Researcher: A glutamate sits on a strand of the target site, with arginines and hydrophobic residues nearby. The target is the chemotaxis protein CheW from a gammaproteobacterium, with this sequence: METVRCLFIPTVSDNLLIPNAAIAEITNNVDPHPLKGRKKVPEWLLGTFEWREQVVPLISLEAINGEEIPAPTINTRIAVLKAHKKITKMPYMAIVTQKIPKLVTIYDEGIEHLGEDKEVKKIEAAHVLASGEPAVIPDLDEIEKMVLKHYT

The starting design is a 68-residue helical minibinder: MRRVTLAELEDAYEESLSAYIAFINALEELAADSGDEEAEAAIRSIDEDYFDFKDRFWRLVRRLRRQQ

Folding the sequences together gives this model.
Amino acid sequence: METVRCLFIPTVSDNLLIPNAAIAEITNNVDPHPLKGRKKVPEWLLGTFEWREQVVPLISLEAINGEEIPAPTINTRIAVLKAHKKITKMPYMAIVTQKIPKLVTIYDEGIEHLGEDKEVKKIEAAHVLASGEPAVIPDLDEIEKMVLKHYT
Amino acid sequence: MRRVTLAELEDAYEESLSAYIAFINALEELAADSGDEEAEAAIRSIDEDYFDFKDRFWRLVRRLRRQQ
């Protein structure tokens, strides 16, 4: 029986499911540097921060979905994601999480797609039940494309 | 006698991050079950301190890479 290790990553509205292989690190919250000199930076692109001597863009997925950017708490963390293989001149991007992510092991038959009756948002690849818990698989390729429009 | 490559070291580091997350998740569960506010604060402090450990580890890897 094959298994996939994933992280449940809580946002305000959703529980994201991301394969562990796509995650480079979970780190402490930071105040990002604004993208100076740019007139049309969307609200969801919070800025950049230095990680392992690289400049990494930081994103609010809540803001992409039209929600307010959550206020940071003592539980706030940053998940650094590896760029999707198809599209990268940006080796990493990062999202703000609302709690420390939870590590889960998903078995082959542990994921059930809910997509036929669910409206799928632009940055969502699928709505699923993962080991009986509702989750959203983000469309990391689409998110990367959106960031690249504003990040050079 | 086989020597560890930098890629193998990075893989081992990624596994340690997964193990750490599982450990911290278990601690969070125990603290929540008990309602012990001091335990919850201690967990967050440990997690913050672990970042400093990770930064020191990464600095060591960078130093060893320069010697290769």

Modeller: That is the target's Glu25, which meets Tyr13 and Leu17 on the binder's first helix and Lys54 on its second. All structures and binding effects here are computed estimates, untested by experiment.

Researcher: What happens to binding if the first step is K54L?

Modeller: It is predicted to weaken. The binder's Lys54 forms a salt bridge with the target's Glu25 and a hydrogen bond to the backbone of its Ile26. Leucine can do neither, and the variant has no reliable placement.

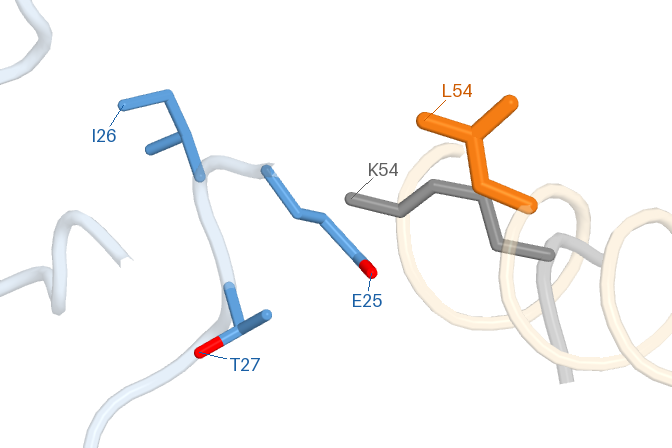
K54L near the target's Glu25, Ile26 and Thr27, with the old side chain gray, the new one orange and target residues blue. In every panel, a dashed line is a polar contact in that particular model; the description keeps to bonds found in a majority of the models.

Researcher: Does K54A improve recognition of the target?

Modeller: No, predicted recognition worsens, and the docking is again uncertain. Since small and large nonpolar replacements both lose, the missing amino group probably matters more than size.

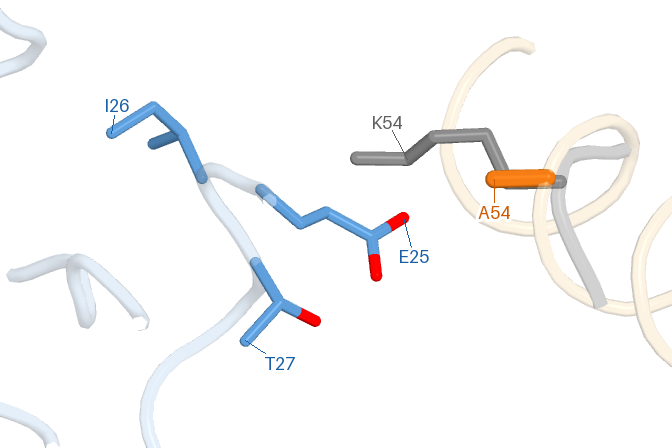
K54A laid onto the earlier design's pose, beside the target's Glu25, Ile26 and Thr27.

Researcher: What is the expected effect of N25Q?

Modeller: It is expected to diminish binding. The binder's Asn25, on the first helix, hydrogen-bonds to the target backbone at Pro101 and Leu103 and rests against Lys102. Glutamine yields no dependable arrangement, perhaps because its extra carbon pushes the amide out of register.

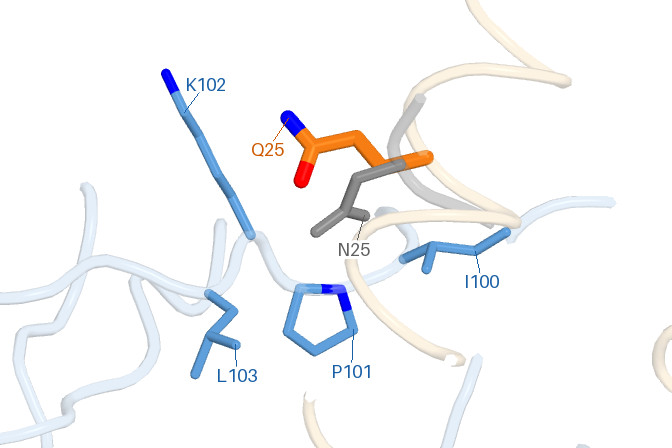
N25Q beside the target's Pro101, Lys102 and Leu103.

Researcher: Does R44K/D47E/F51Y compromise binding relative to the running best?

Modeller: Yes, in the prediction. Along the binder's second helix, Arg44 originally touches the target's Ile74, Asp47 pairs with its Arg77 and touches Ile100, and Phe51 lies against Thr27 and Asn28. The variant's position is unresolved, and this step cannot separate the swaps.

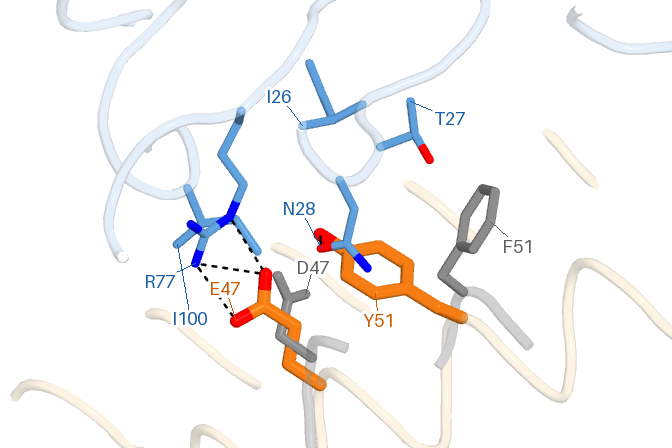
F51Y and D47E near the target's Thr27, Asn28, Arg77 and Ile100.

Researcher: What happens with W58Q?

Modeller: Modelled binding gets weaker. The binder's Trp58, on the second helix, leans on the target's loop residue Arg52, and aromatic rings make good partners for arginine. Glutamine lacks that broad face, which may explain why no clear complex emerges.

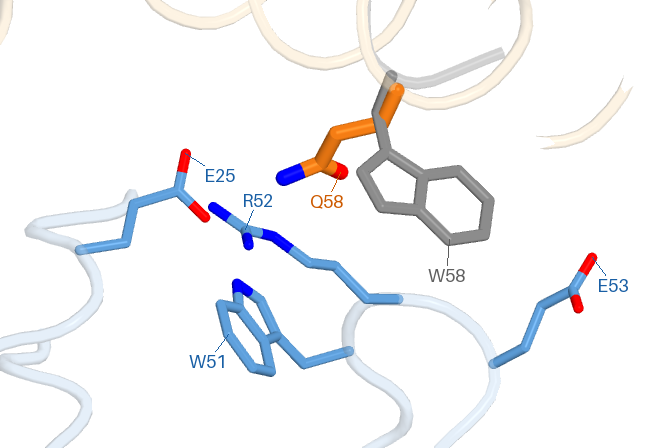
W58Q laid onto the earlier design's pose, near the target's Arg52 and Glu53.

Researcher: Does F51Y alone improve recognition?

Modeller: Yes, predicted recognition improves greatly, making this the running best. Tyr51 keeps the contacts with the target's Thr27 and Asn28 and adds Ile26, while the binder's Asp52 gains a hydrogen bond to Asn28. A ring with a polar tip may suit this partly polar strand, though no hydrogen bond from the hydroxyl appears. The earlier combination therefore probably suffers from R44K, D47E or both.

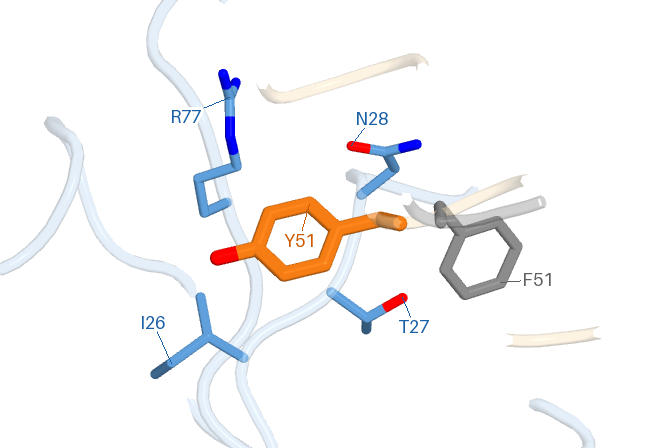
F51Y beside the target's Ile26, Thr27 and Asn28.

Researcher: What should I expect from N25A?

Modeller: A large drop in predicted binding, with no trustworthy docking. Alanine's side chain cannot replace the hydrogen bonds to the target's Pro101 and Leu103 backbone.

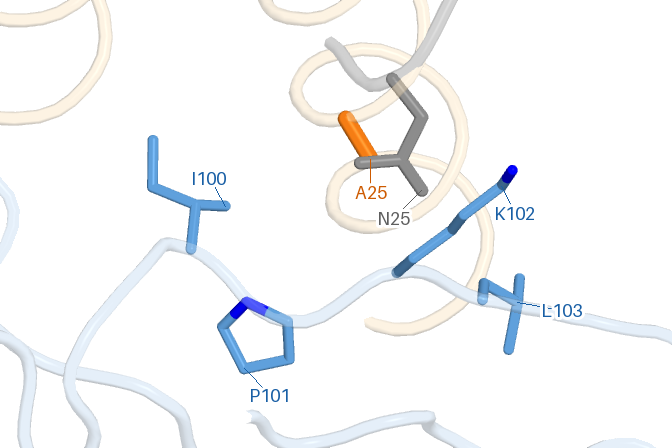
N25A near the target's Pro101, Lys102 and Leu103.

Researcher: Does E48L compromise binding?

Modeller: Yes, the predicted loss is severe, and the binder finds no convincing position. Its Glu48, on the second helix, hydrogen-bonds to the target's Asn28 through its own backbone. Leucine has that backbone too, so the contact doesn't explain the result.

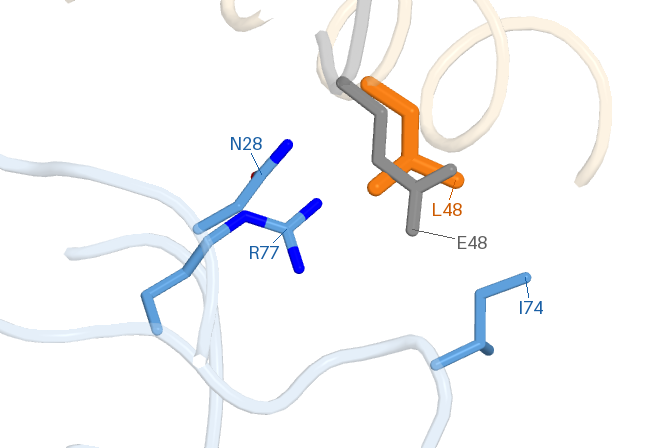
E48L near the target's Asn28, Ile74 and Arg77.

Researcher: What happens if we go with N25R?

Modeller: Binding is predicted to get much weaker, and the placement is doubtful. Arginine can donate hydrogen bonds, but it is long and brings positive charge near the target's Lys102. Together with glutamine and alanine, it suggests that this backbone needs a short amide.

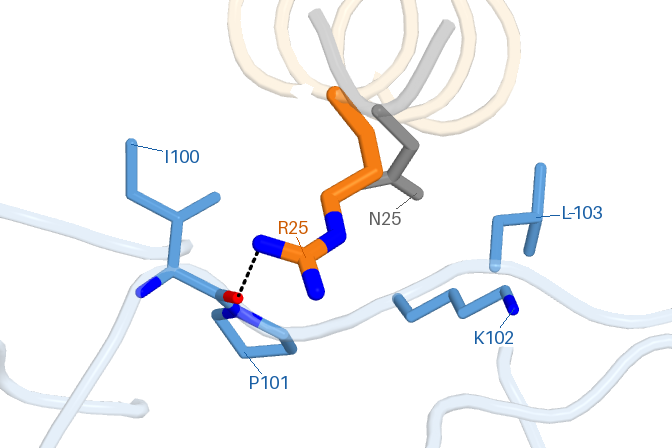
N25R near the target's Pro101, Lys102 and Leu103.

Researcher: Does R44G improve recognition?

Modeller: Yes, modelled recognition improves, and the swap is carried forward. The binder's position 44 gives up the target's Ile74 and hydrogen-bonds to Arg77 through its backbone, while Asp47 now also packs against Arg77. Tyr51 loses its contact with Asn28, and Lys54 its bond to Ile26. Glycine usually destabilizes helices, but removing a bulky positive side chain may let the target's arginine approach.

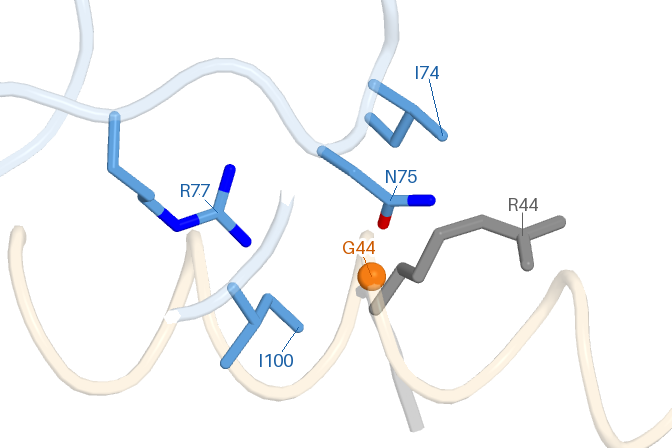
R44G near the target's Ile74, Arg77 and Ile100.

Researcher: What is the expected effect of L17F?

Modeller: It is expected to diminish binding sharply. The binder's Leu17 rests on the target's Glu25, and phenylalanine reaches Ile26 as well. The added contact doesn't explain the loss, though the rigid ring may crowd the strand.

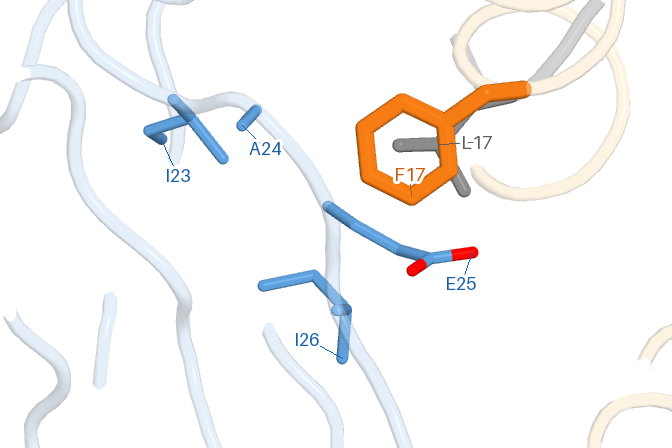
L17F beside the target's Glu25 and Ile26.

Researcher: Does I21L compromise binding?

Modeller: Yes, heavily, according to the prediction. The binder's Ile21, on the first helix, sits against the target's Leu7 and Leu103, whereas leucine retains only Leu7. The side chains are equal in size, so this hydrophobic patch seems sensitive to where they branch.

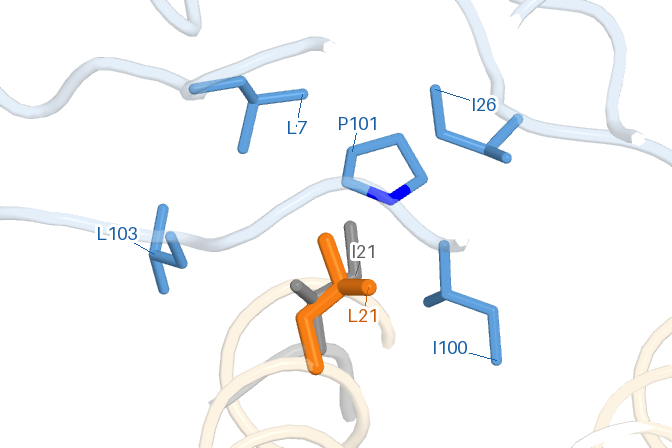
I21L near the target's Leu7 and Leu103.

Researcher: What happens with S18W/A22E/E48F?

Modeller: Predicted binding improves, and this becomes the running best. On the binder's first helix, Trp18 trades serine's hydrogen bond to the target's Asn20 for packing against Asn20 and Ile23. Ala22 only grazed Leu103, and Glu22 has no stable partner. Phe48 keeps the backbone bond and packing that glutamate had with Asn28.

Elsewhere, the binder's Tyr51 regains Asn28 and Lys54 its Ile26 bond, while Ile21 leaves Leu103 and Asp47 stops packing against Arg77 but keeps the salt bridge. The larger aromatic surfaces may help, but no single swap can be credited.

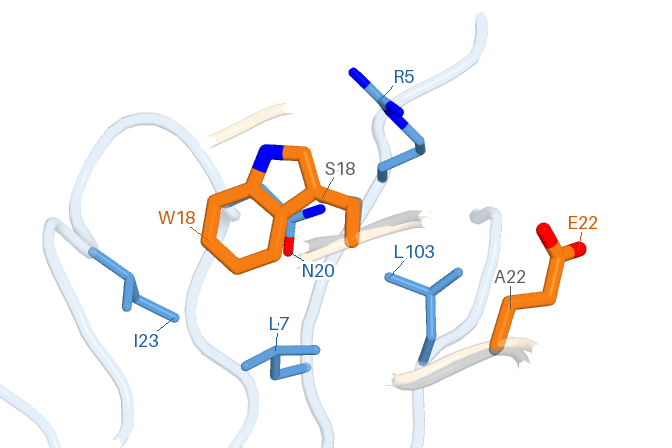
S18W and A22E near the target's Arg5, Asn20, Ile23 and Leu103.

Researcher: Does L17F/G44Q/K54A improve recognition?

Modeller: No, computed recognition worsens. The binder's Phe17 adds the target's Ile26, and Gln44 keeps the backbone bond to Arg77 while adding a side-chain bond to it and touching Ile100. Trp18 reaches Leu7, and Glu22 pairs with Arg5. However, Ala54 loses lysine's bonds and hardly reaches Glu25, Tyr13 leaves Arg52, and the binder's Glu14 and Glu15 lose their salt bridges to Lys82 and Arg5. Those losses plausibly outweigh the gains.

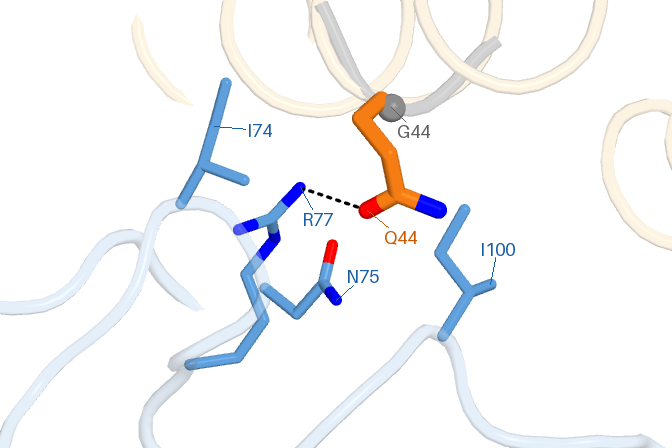
G44Q beside the target's Arg77 and Ile100.

Researcher: What should I expect from L17F/I21L/G44Q?

Modeller: A steep fall in expected binding. The binder's Phe17 moves from the target's Glu25 to Ile26, Leu21 adds Pro101 to Leu7, and Gln44 touches Ile100 while keeping the backbone bond to Arg77. Trp18 gains Leu7, but Glu15 loses Arg5. L17F and I21L each lose alone on an earlier design, so glutamine need not be responsible.

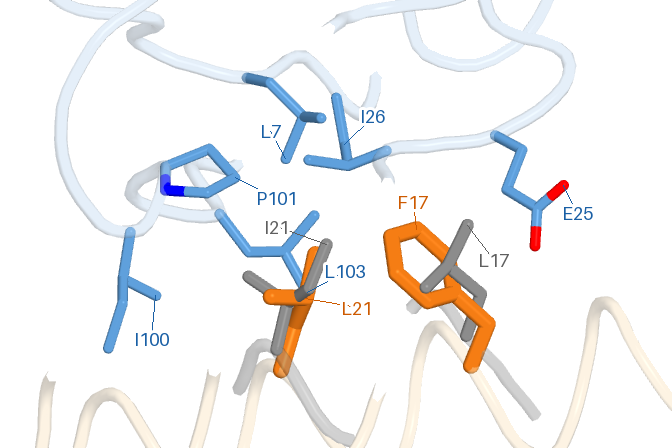
I21L and L17F near the target's Leu7, Glu25, Ile26 and Pro101.

Researcher: Does L17F alone compromise binding relative to this running best?

Modeller: Yes, modelled binding declines. The ring touches the target's Glu25 and Ile26, and contacts change along the binder's first helix. Ile21 switches from Leu7 to Leu103, Trp18 picks up Leu7, and Glu22 pairs with Arg5, while Glu14 and Glu15 lose their salt bridges. The larger side chain may be displacing the helix.

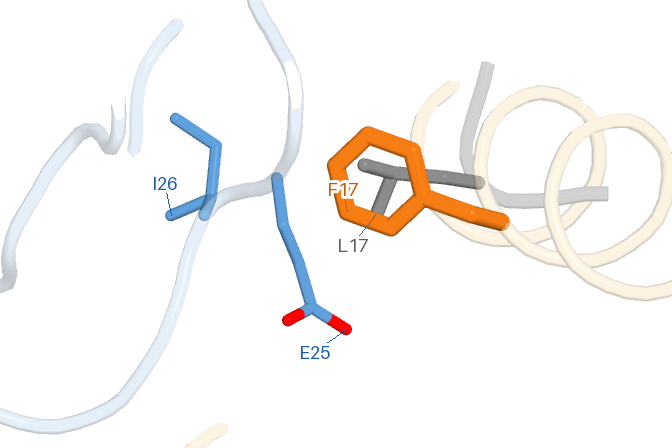
L17F against the target's Glu25 and Ile26.

Researcher: What happens with E14D?

Modeller: Binding is predicted to weaken. The binder's Glu14 forms a salt bridge with the target's Lys82, whereas aspartate merely brushes Ala24, apparently too short to reach the lysine. Ile21 regains Leu103, but Tyr13 loses its packing against Arg52, Leu17 against Glu25, and Tyr51 against Asn28.

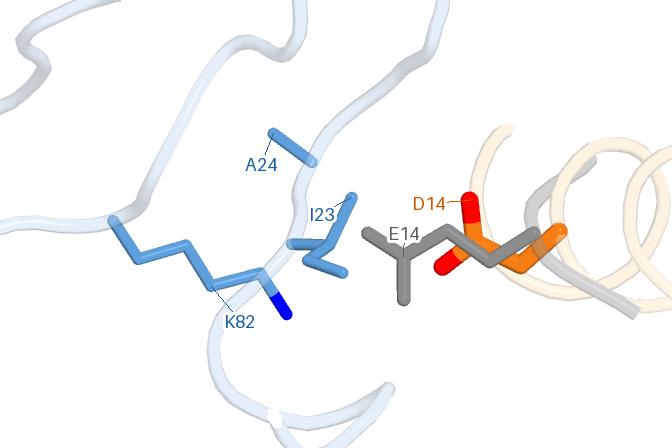
E14D near the target's Ala24 and Lys82.

Researcher: Which design comes out best overall?

Modeller: The one carrying F51Y, R44G and S18W/A22E/E48F, which is predicted to bind far better than the start, with a confidently modelled interface. Its sequence is: MRRVTLAELEDAYEESLWAYIEFINALEELAADSGDEEAEAAIGSIDFDYYDFKDRFWRLVRRLRRQQ

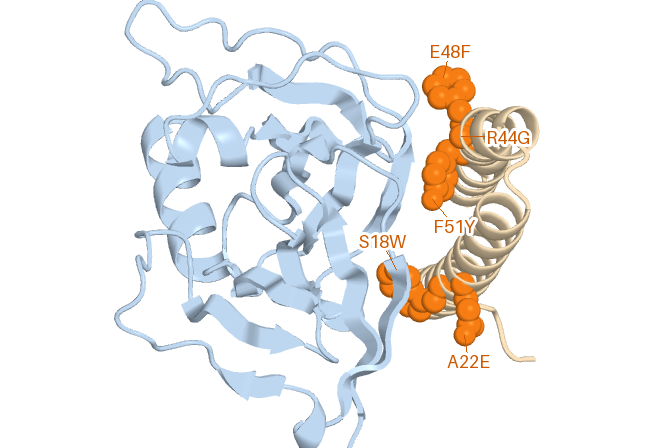
The final complex, with the target pale blue, the binder pale orange and side chains that differ from the start as orange spheres.

Researcher: What does this target want from a binder?

Modeller: The predictions favor polar side chains of the right length: Lys54 for the target's Glu25 and Ile26 backbone, Asn25 for its Pro101 and Leu103 backbone, and Glu14 for its Lys82. The binder's Glu15 and Asp47 pair with the target's Arg5 and Arg77, and its Arg62 and Arg66 with Glu53, although none of those binder residues is varied alone.

For packing, they favor Tyr51 along the target's Ile26 to Asn28, Trp58 against Arg52, Leu17 against Glu25 and Ile21 against Leu7. Glycine beats arginine at binder position 44, near the target's Arg77. Trp18, Glu22 and Phe48 are supported only as a group.

They argue against nonpolar replacements for Lys54, longer or shorter substitutes for Asn25, aspartate at 14, phenylalanine at 17, leucine at 21 or 48, and glutamine at 58. Even swaps that look conservative or add a contact can lower predicted binding here.